Fitting a minibinder to an Arm DNA-binding domain

The binder covers an exposed strand, its neighbouring nonpolar side chains and the end of a helix on an Arm DNA-binding domain-containing protein from Comamonadaceae. All structures and binding outcomes here are computed predictions, not measurements.

Target sequence: MAKVVFTAGRVSAFNCPTDKSQAFMWDATAAGLGLRATPAGKPAYVYQGVYQGKDIRLTIGSPGAWTIEQARDKAKA

Starting 74-residue minibinder: MSVEGMIEFLEELAKDPNKWVAYKETDEGILDLAVIDSPNGLNYKPETLPDPNGRKIVSVRRAIEIIKEFIAEQ

In silico complex, binder last:
């Protein structure tokens, strides 16, 4: 699972190839913060967390509504 | 974000009647939830639900219960 440092350029350029159902990019700075895209739509921030070995993934909103730092701050909560 | 942080976030979100949750358990055993803006599903958009097959749409409050049940399994 590849991680990159999110930047405004990388977030704005991220997309899903048309031959895939979805794609993810994970932030190297804030653990558990990712960006999820589909071929049809704009990317959305996603959080993935674990409780006692149980994985939960929550997709919450678009980068247009939140800055990278706002998303990182929520990831720390 | 901790799972407890996710629940806290969703508890605040439950105050907005325009918000719903589409969820499923993936083949890998991940509880995969997506917040959507459609109050009756009429404005459901694929970008907030990129893998729609097998998903159920529930209220935000029901989604919180589902998360709590999921983490309580033994």
């Amino acid at each position: 699972m590849a991680k990159v440092v999110f930047t405004a350029g990388r977030v704005s350029a991220f997309n899903c190839p048309t031959d895939k159902s979805q794609a993810f990019m994970w932030d190297a700075t804030a653990a558990g913060l990712g960006l999820r895209a589909t071929p049809a739509g704009k990317p959305a921030y996603v959080y993935q967390g674990v409780y006692q070995g149980k994985d939960i993934r929550l997709t919450i909103g678009s980068p247009g509504a939140w800055t990278i730092e706002q998303a990182r701050d929520k990831a720390k909560a | 974000m901790s799972v407890e942080g996710m629940i806290e976030f969703l508890e605040e979100l439950a105050k907005d009647p325009n918000k719903w949750v589409a969820y499923k358990e993936t083949d890998e055993g991940i509880l995969d939830l997506a917040v959507i803006d459609s109050p009756n599903g009429l404005n459901y958009k694929p970008e907030t639900l990129p893998d729609p097959n097998g998903r159920k749409i529930v209220s935000v409050r029901r989604a919180i219960e589902i998360i709590k049940e999921f983490i309580a399994e033994q």

The binder's second strand pairs with target Asp55, Arg57 and Thr59, while its helices cover target Tyr47, Tyr51, Ile56 and Leu58. Residues belong to the binder unless marked as the target's. Each variant is made from the current lead, the best design so far, and its swaps are kept only where stated.

Leu33, in the second strand, forms backbone hydrogen bonds with target Arg57 and Thr59. Should p.Leu33Asn bind worse than the starting design? Yes, it is predicted to be far worse. No reliable bound arrangement emerges, perhaps because a polar side chain supports the strand less well in this sequence.

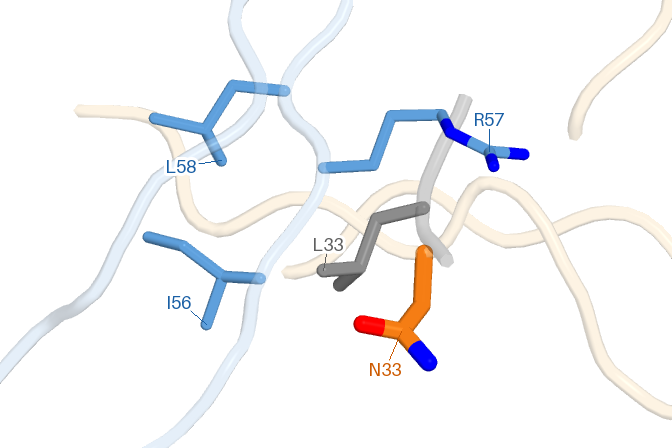
The p.Leu33Asn swap beside target Ile56, Arg57 and Leu58, with the old side chain gray, the new one orange and target residues blue. The close-ups each come from a single predicted structure, whose polar contacts are dashed; the text counts only contacts that most of the models share.

Ile30, on the same strand, lies against target Asp55, Ile56 and Arg57. Is binding better with p.Ile30Met? No, it is predicted to be about the same. Methionine still touches target Asp55 and Arg57, apparently an adequate substitute, although Asp32 loses its salt bridge to target Arg36.

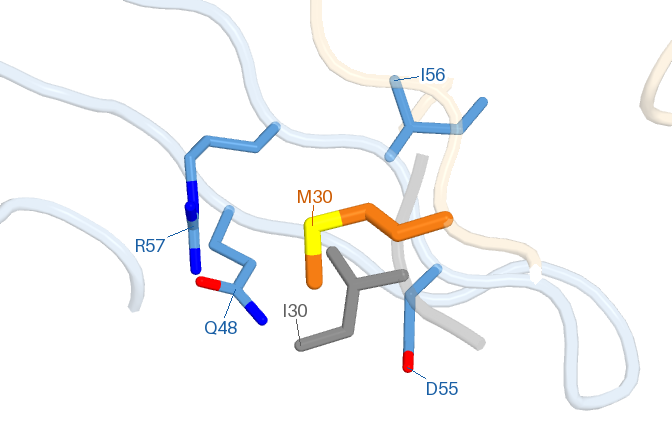
The p.Ile30Met swap beside target Asp55, Ile56 and Arg57.

Arg55, in a loop, sits near the similarly charged target Arg36. How does p.Arg55Tyr affect the favourability of binding? It goes up in the prediction, and this becomes the current lead. Tyrosine hydrogen bonds to target Arg36, probably replacing repulsion with attraction.

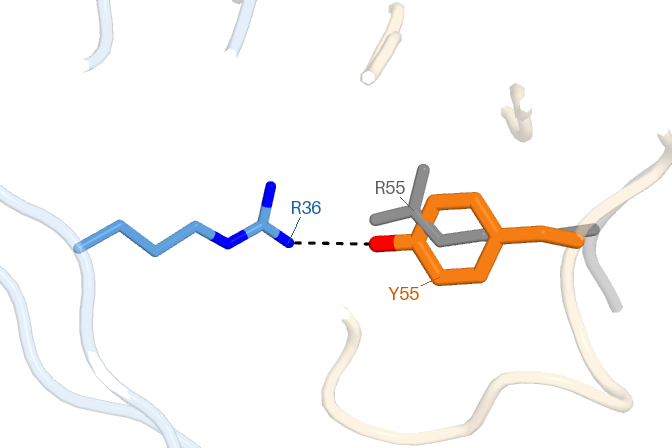
The p.Arg55Tyr swap beside target Arg36.

With Tyr55 present, Leu33 still pairs with target Arg57 and Thr59. If built, would p.Leu33Asn beat the current lead? Probably not; they are predicted to be even. Asparagine keeps both pairings, adds a hydrogen bond to the backbone of target Arg57 and touches target Leu58. Its effect seems to depend on the surrounding sequence.

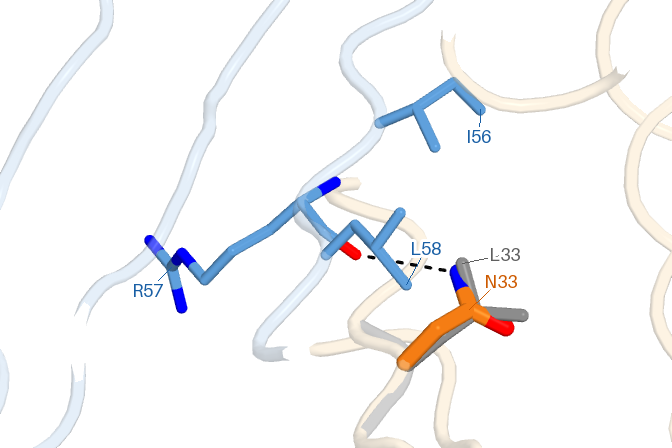
The p.Leu33Asn swap beside target Ile56, Arg57 and Leu58.

The terminal Met1 touches target Tyr47, Lys74 and Ala75, strand residue Asp32 forms salt bridges with target Arg36 and Arg57, and Tyr55 bonds to target Arg36. Are p.Met1Pro, p.Asp32Ser and p.Tyr55Gly tolerated together? No, predicted affinity falls. Proline loses a backbone bond to target Ala75, serine only grazes target Arg57, and glycine makes no lasting contact. Any of these losses could contribute.

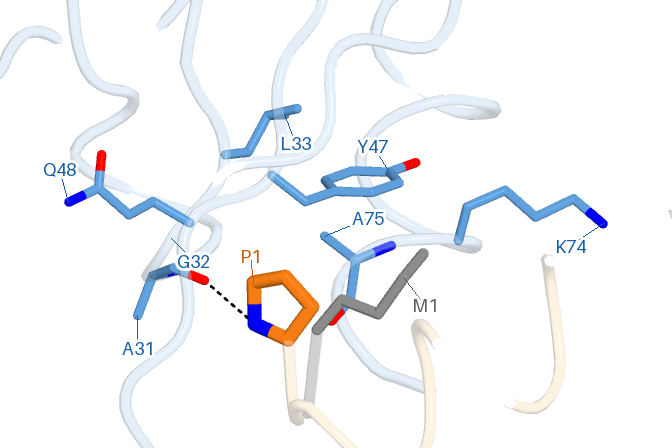
The p.Met1Pro swap beside target Gly32, Tyr47, Lys74 and Ala75.

Ala34, in the second strand, rests on target Thr59. Should p.Ala34Val bind worse than the current lead? No, the model rates them about equal. Valine meets the same residue, so its extra bulk seems to add little.

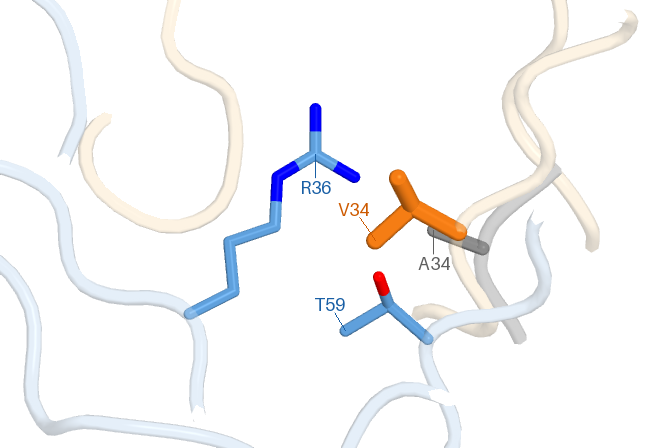
The p.Ala34Val swap beside target Arg36 and Thr59.

Glu73, near the binder's end, hydrogen bonds through its backbone to target Lys54. Does p.Glu73Gln improve binding? No, predicted binding stays about the same. Glutamine keeps that bond, which presumably has no need of a charged side chain.

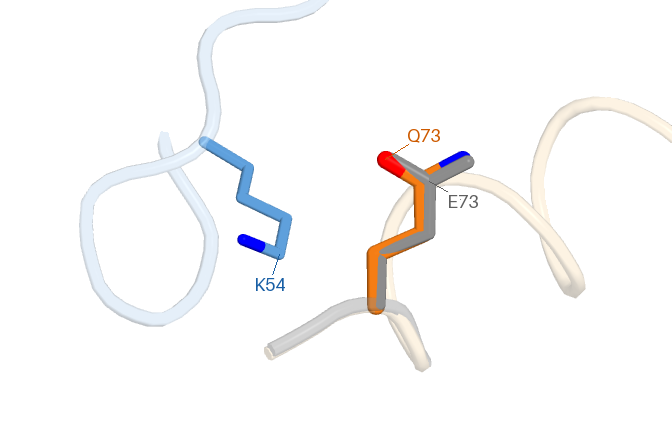
The p.Glu73Gln swap beside target Lys54.

Asp32 bridges target Arg36 and Arg57. What does p.Asp32Ser alone do to the favourability of binding? It goes down in the model. Serine loses both salt bridges and only brushes target Arg57, suggesting that negative charge is valuable between these arginines.

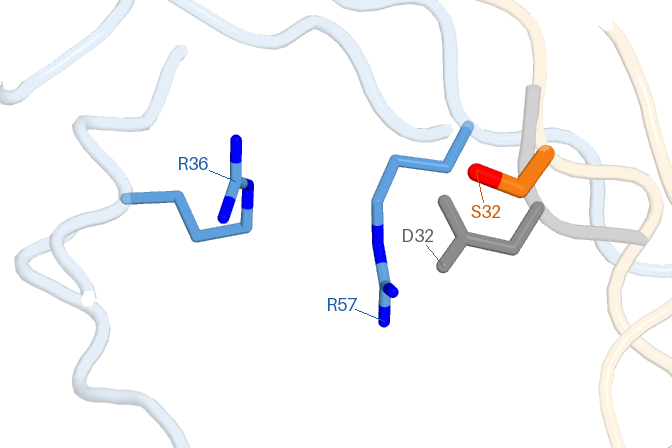
The p.Asp32Ser swap beside target Arg36 and Arg57.

Asp32 holds those arginines, Ala34 touches target Thr59, and Phe70, in the second helix, covers target Lys54 and Ile56. Would a variant with p.Asp32Gln, p.Ala34Tyr and p.Phe70Glu beat the current lead? Probably not; the prediction is a tie. Glutamine gives up the salt bridges, but tyrosine lies against both arginines and hydrogen bonds to target Arg57, while glutamate pairs with target Lys54. These gains may offset the loss.

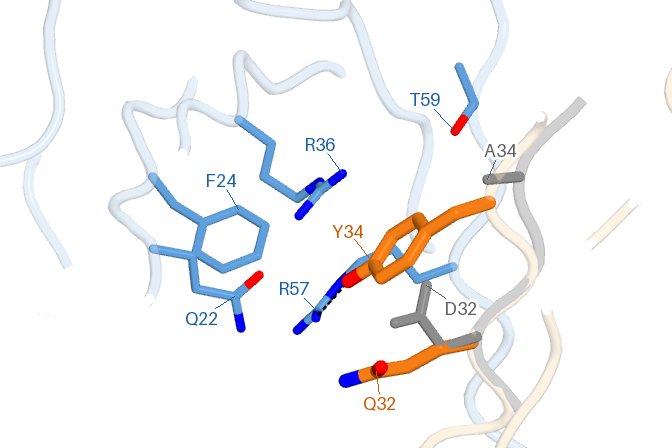
The p.Ala34Tyr and p.Asp32Gln swaps beside target Arg36, Arg57 and Thr59.

Phe9, in the first helix, nestles against target Leu58, Ile60 and Trp66. Is p.Phe9Asp tolerated without loss of affinity? Yes, predicted affinity even improves, making this the current lead. Aspartate forms a salt bridge with target Lys74, which appears to be worth more than the ring's nonpolar contacts.

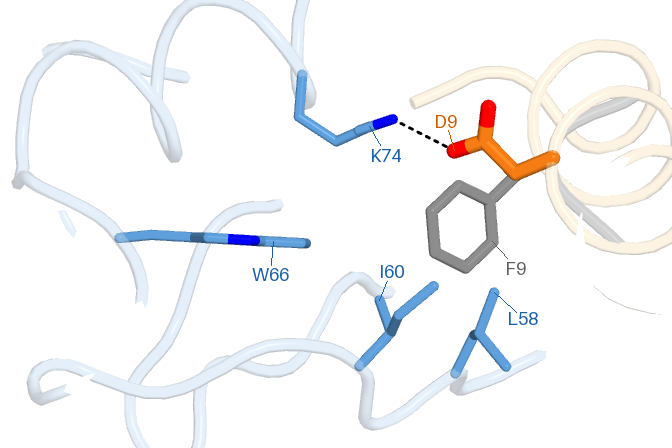
The p.Phe9Asp swap beside target Leu58, Ile60, Trp66 and Lys74.

Val3, in the first helix, touches target Tyr51 and Ile56, loop residue Leu49 skims target Arg36 and Thr38, and Ala72, in the second helix, has no steady partner. Should p.Val3Ile, p.Leu49Ala and p.Ala72Glu together weaken binding? Yes, greatly, according to the prediction. Isoleucine meets target Gly49 and Ile56, alanine loses contact, and glutamate scarcely reaches target Lys54. Asp32 also loses its bridge to target Arg36, a possible cause that cannot be traced to one swap.

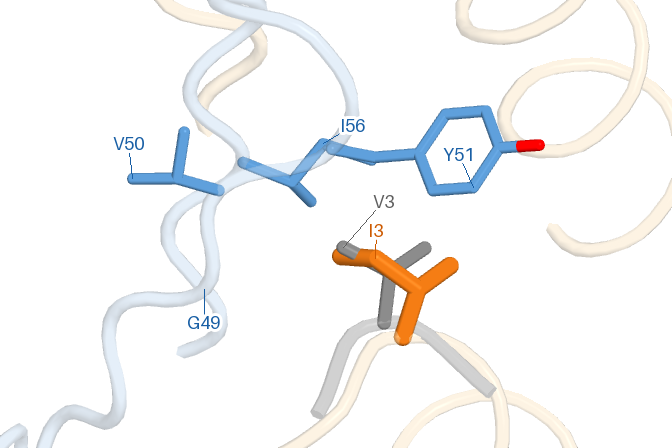
The p.Val3Ile swap beside target Gly49, Tyr51 and Ile56.

Leu13, in the first helix, touches target Ile60, strand residue Leu31 pairs with target Asp55 and Arg57, and Tyr55 bonds to target Arg36. Is binding better with p.Leu13Met, p.Leu31Trp and p.Tyr55Val? No, it is predicted to be far worse. The binder cannot be placed reliably, so crowding by tryptophan and loss of the tyrosine bond are only guesses.

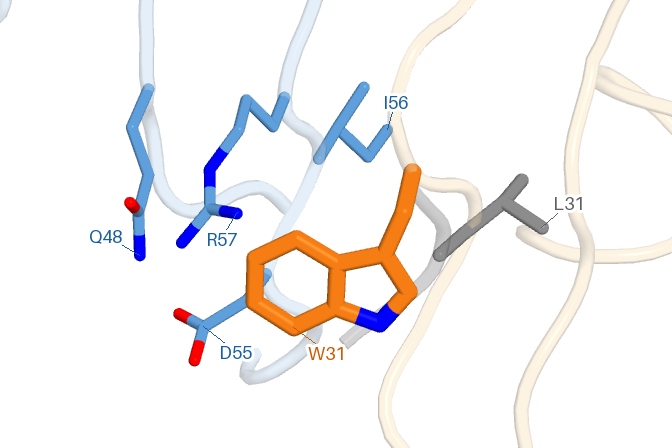
The p.Leu31Trp swap beside target Asp55, Ile56 and Arg57.

Met1 touches target Tyr47, Lys74 and Ala75, Ile30 meets target Asp55 and Arg57, and strand residue Val35 contacts target Thr59 and Ile60. How do p.Met1Tyr, p.Ile30Val and p.Val35Lys affect the favourability of binding? It is essentially unaffected in the model. Tyrosine adds target Ile60 and Ala77, valine keeps isoleucine's partners, and lysine bonds to target Thr59 but leaves target Ile60. The changes may roughly cancel.

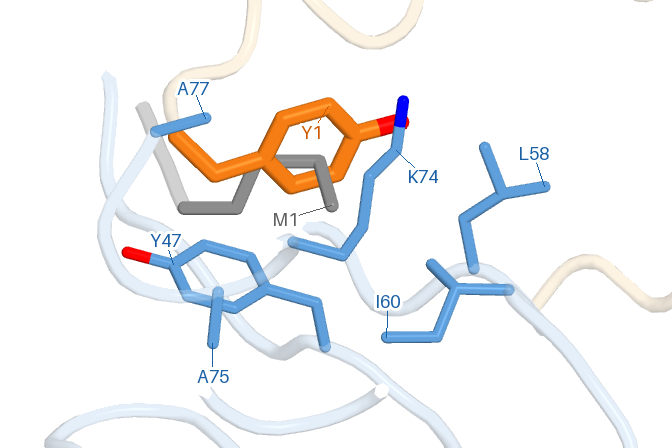
The p.Met1Tyr swap beside target Tyr47, Ile60, Lys74 and Ala75.

Asp9 pairs with target Lys74, Ile30 touches target Asp55 and Arg57, and loop residue Thr48 grazes target Arg36, Thr38 and Lys42. Would combining p.Asp9Tyr, p.Ile30Met and p.Thr48Glu beat the current lead? Probably not; it is predicted to fall far short. Tyrosine returns to phenylalanine's old patch, methionine keeps the same partners, and glutamate's backbone bonds to target Arg36. Losing the bridge to target Lys74, along with that from Asp32 to target Arg36, plausibly contributes.

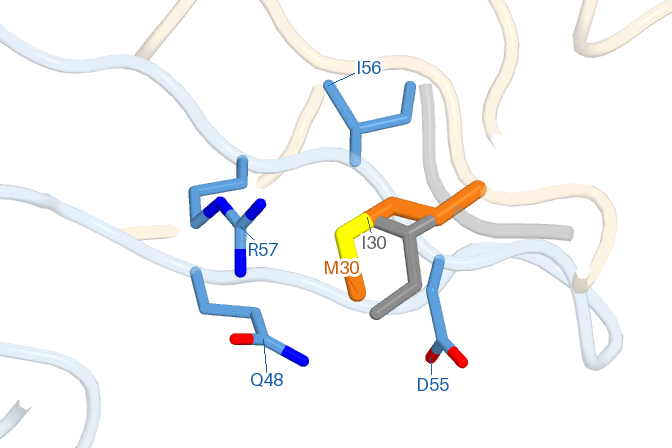
The p.Ile30Met swap beside target Asp55, Ile56 and Arg57.

Glu4 and Ile71, one on each helix, touch target Tyr51, while Asp32 bridges the target arginines. Can the binder take p.Glu4Met, p.Asp32Ile and p.Ile71Thr without losing affinity? No, predicted affinity drops steeply. There is no dependable complex to inspect, though a nonpolar residue between two positive charges is a reasonable suspect.

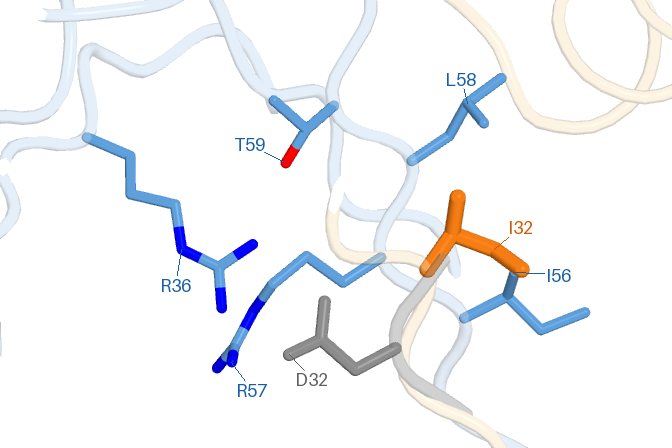
The p.Asp32Ile swap, overlaid on the earlier design's pose, beside target Arg36 and Arg57.

Ile30 touches target Asp55 and Arg57, loop residue Pro50 rests on target Ser21 and Gln22, and Ile71 meets target Tyr51. Should a variant with p.Ile30His, p.Pro50Thr and p.Ile71Tyr bind worse? Yes, much weaker binding is expected. Tyrosine adds target Lys54 and Ile56, but histidine keeps only target Asp55, threonine disengages, and Asp32 loses its bridge to target Arg36. The losses seem to outweigh the added packing.

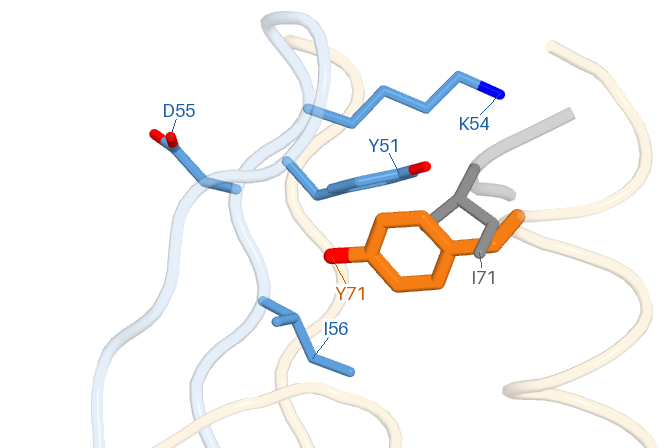
The p.Ile71Tyr swap beside target Tyr51, Lys54 and Ile56.

Met1 lies against target Tyr47, Lys74 and Ala75, Ile30 touches target Asp55 and Arg57, and Leu33 pairs with target Arg57 and Thr59. Is binding better with p.Met1Ser, p.Ile30Met and p.Leu33Asn? Yes, it is predicted to be better, and all three enter the current lead. The binder shifts: serine meets target Tyr51, and methionine spans target Gln48, Asp55, Ile56 and Arg57. Asparagine bonds through its backbone to target Arg36 and Arg57 and touches target Leu58. Neither strand swap helps alone in earlier designs, so the gain may depend on the combination.

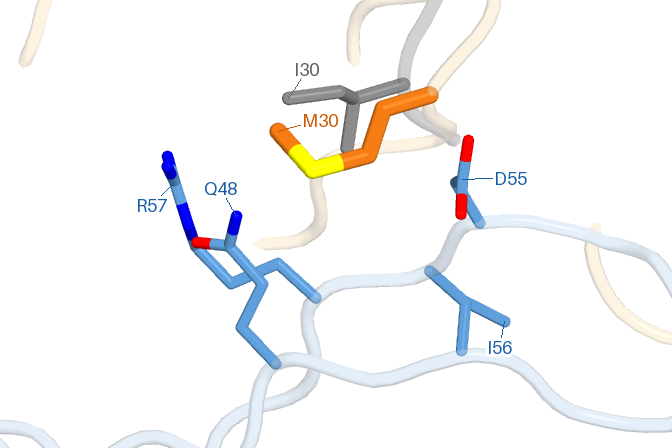
The p.Ile30Met swap beside target Gln48, Asp55, Ile56 and Arg57.

Asn33 now contacts target Arg36, Arg57 and Leu58. How does p.Asn33Met affect the favourability of binding? It goes down in the prediction. The binder shifts again, methionine pairs with target Arg57 and Thr59 as leucine does, and Ser1 and Ser2 lose contacts. Asparagine probably helps sustain the current lead's placement.

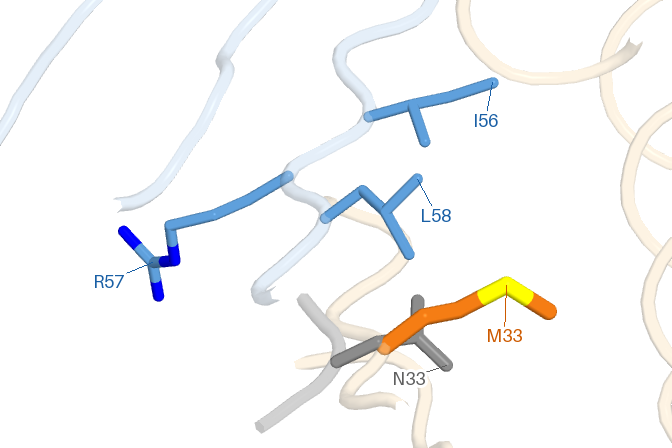
The p.Asn33Met swap beside target Ile56, Arg57 and Leu58.

The best design overall carries p.Met1Ser, p.Phe9Asp, p.Ile30Met, p.Leu33Asn and p.Arg55Tyr. Its interface is modelled with confidence, and it is predicted to bind far better than the start.

Final sequence: SSVEGMIEDLEELAKDPNKWVAYKETDEGMLDNAVIDSPNGLNYKPETLPDPNGYKIVSVRRAIEIIKEFIAEQ

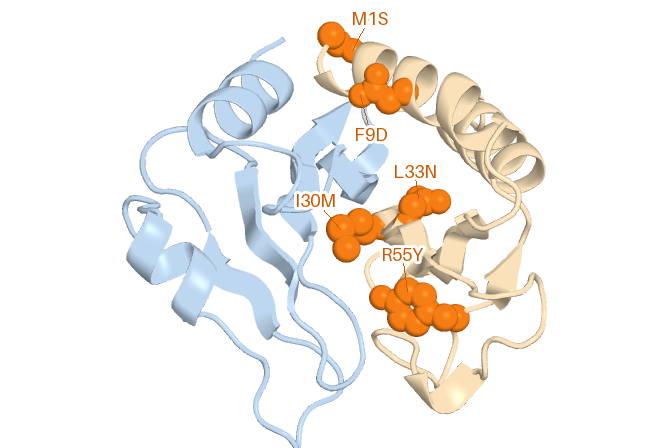
The final complex, with the target pale blue, the binder pale orange and side chains that differ from the start as orange spheres.

What does this target want from a binder? The predictions favor a strand whose backbone, at positions 31, 33 and 35, bonds to target Asp55, Arg57 and Thr59. Beside it, nonpolar Val3, Met6, Ile67 and Ile71 together cover target Tyr47, Tyr51 and Leu58. They also favor complementing the target's positive charges, with Asp9 for target Lys74, Asp32 for target Arg36 and Arg57, and neutral Tyr55, which ends up bonded to target Gln22. Ser1, Met30 and Asn33 are favored as a set, with asparagine preferred over methionine at 33.

The predictions argue against arginine at 55, an aromatic ring at 9, and removing the charge at 32 without compensating contacts. Tryptophan at 31 and changes at loop positions 48 to 50 also deserve caution, though the evidence against them comes only from variants with several swaps.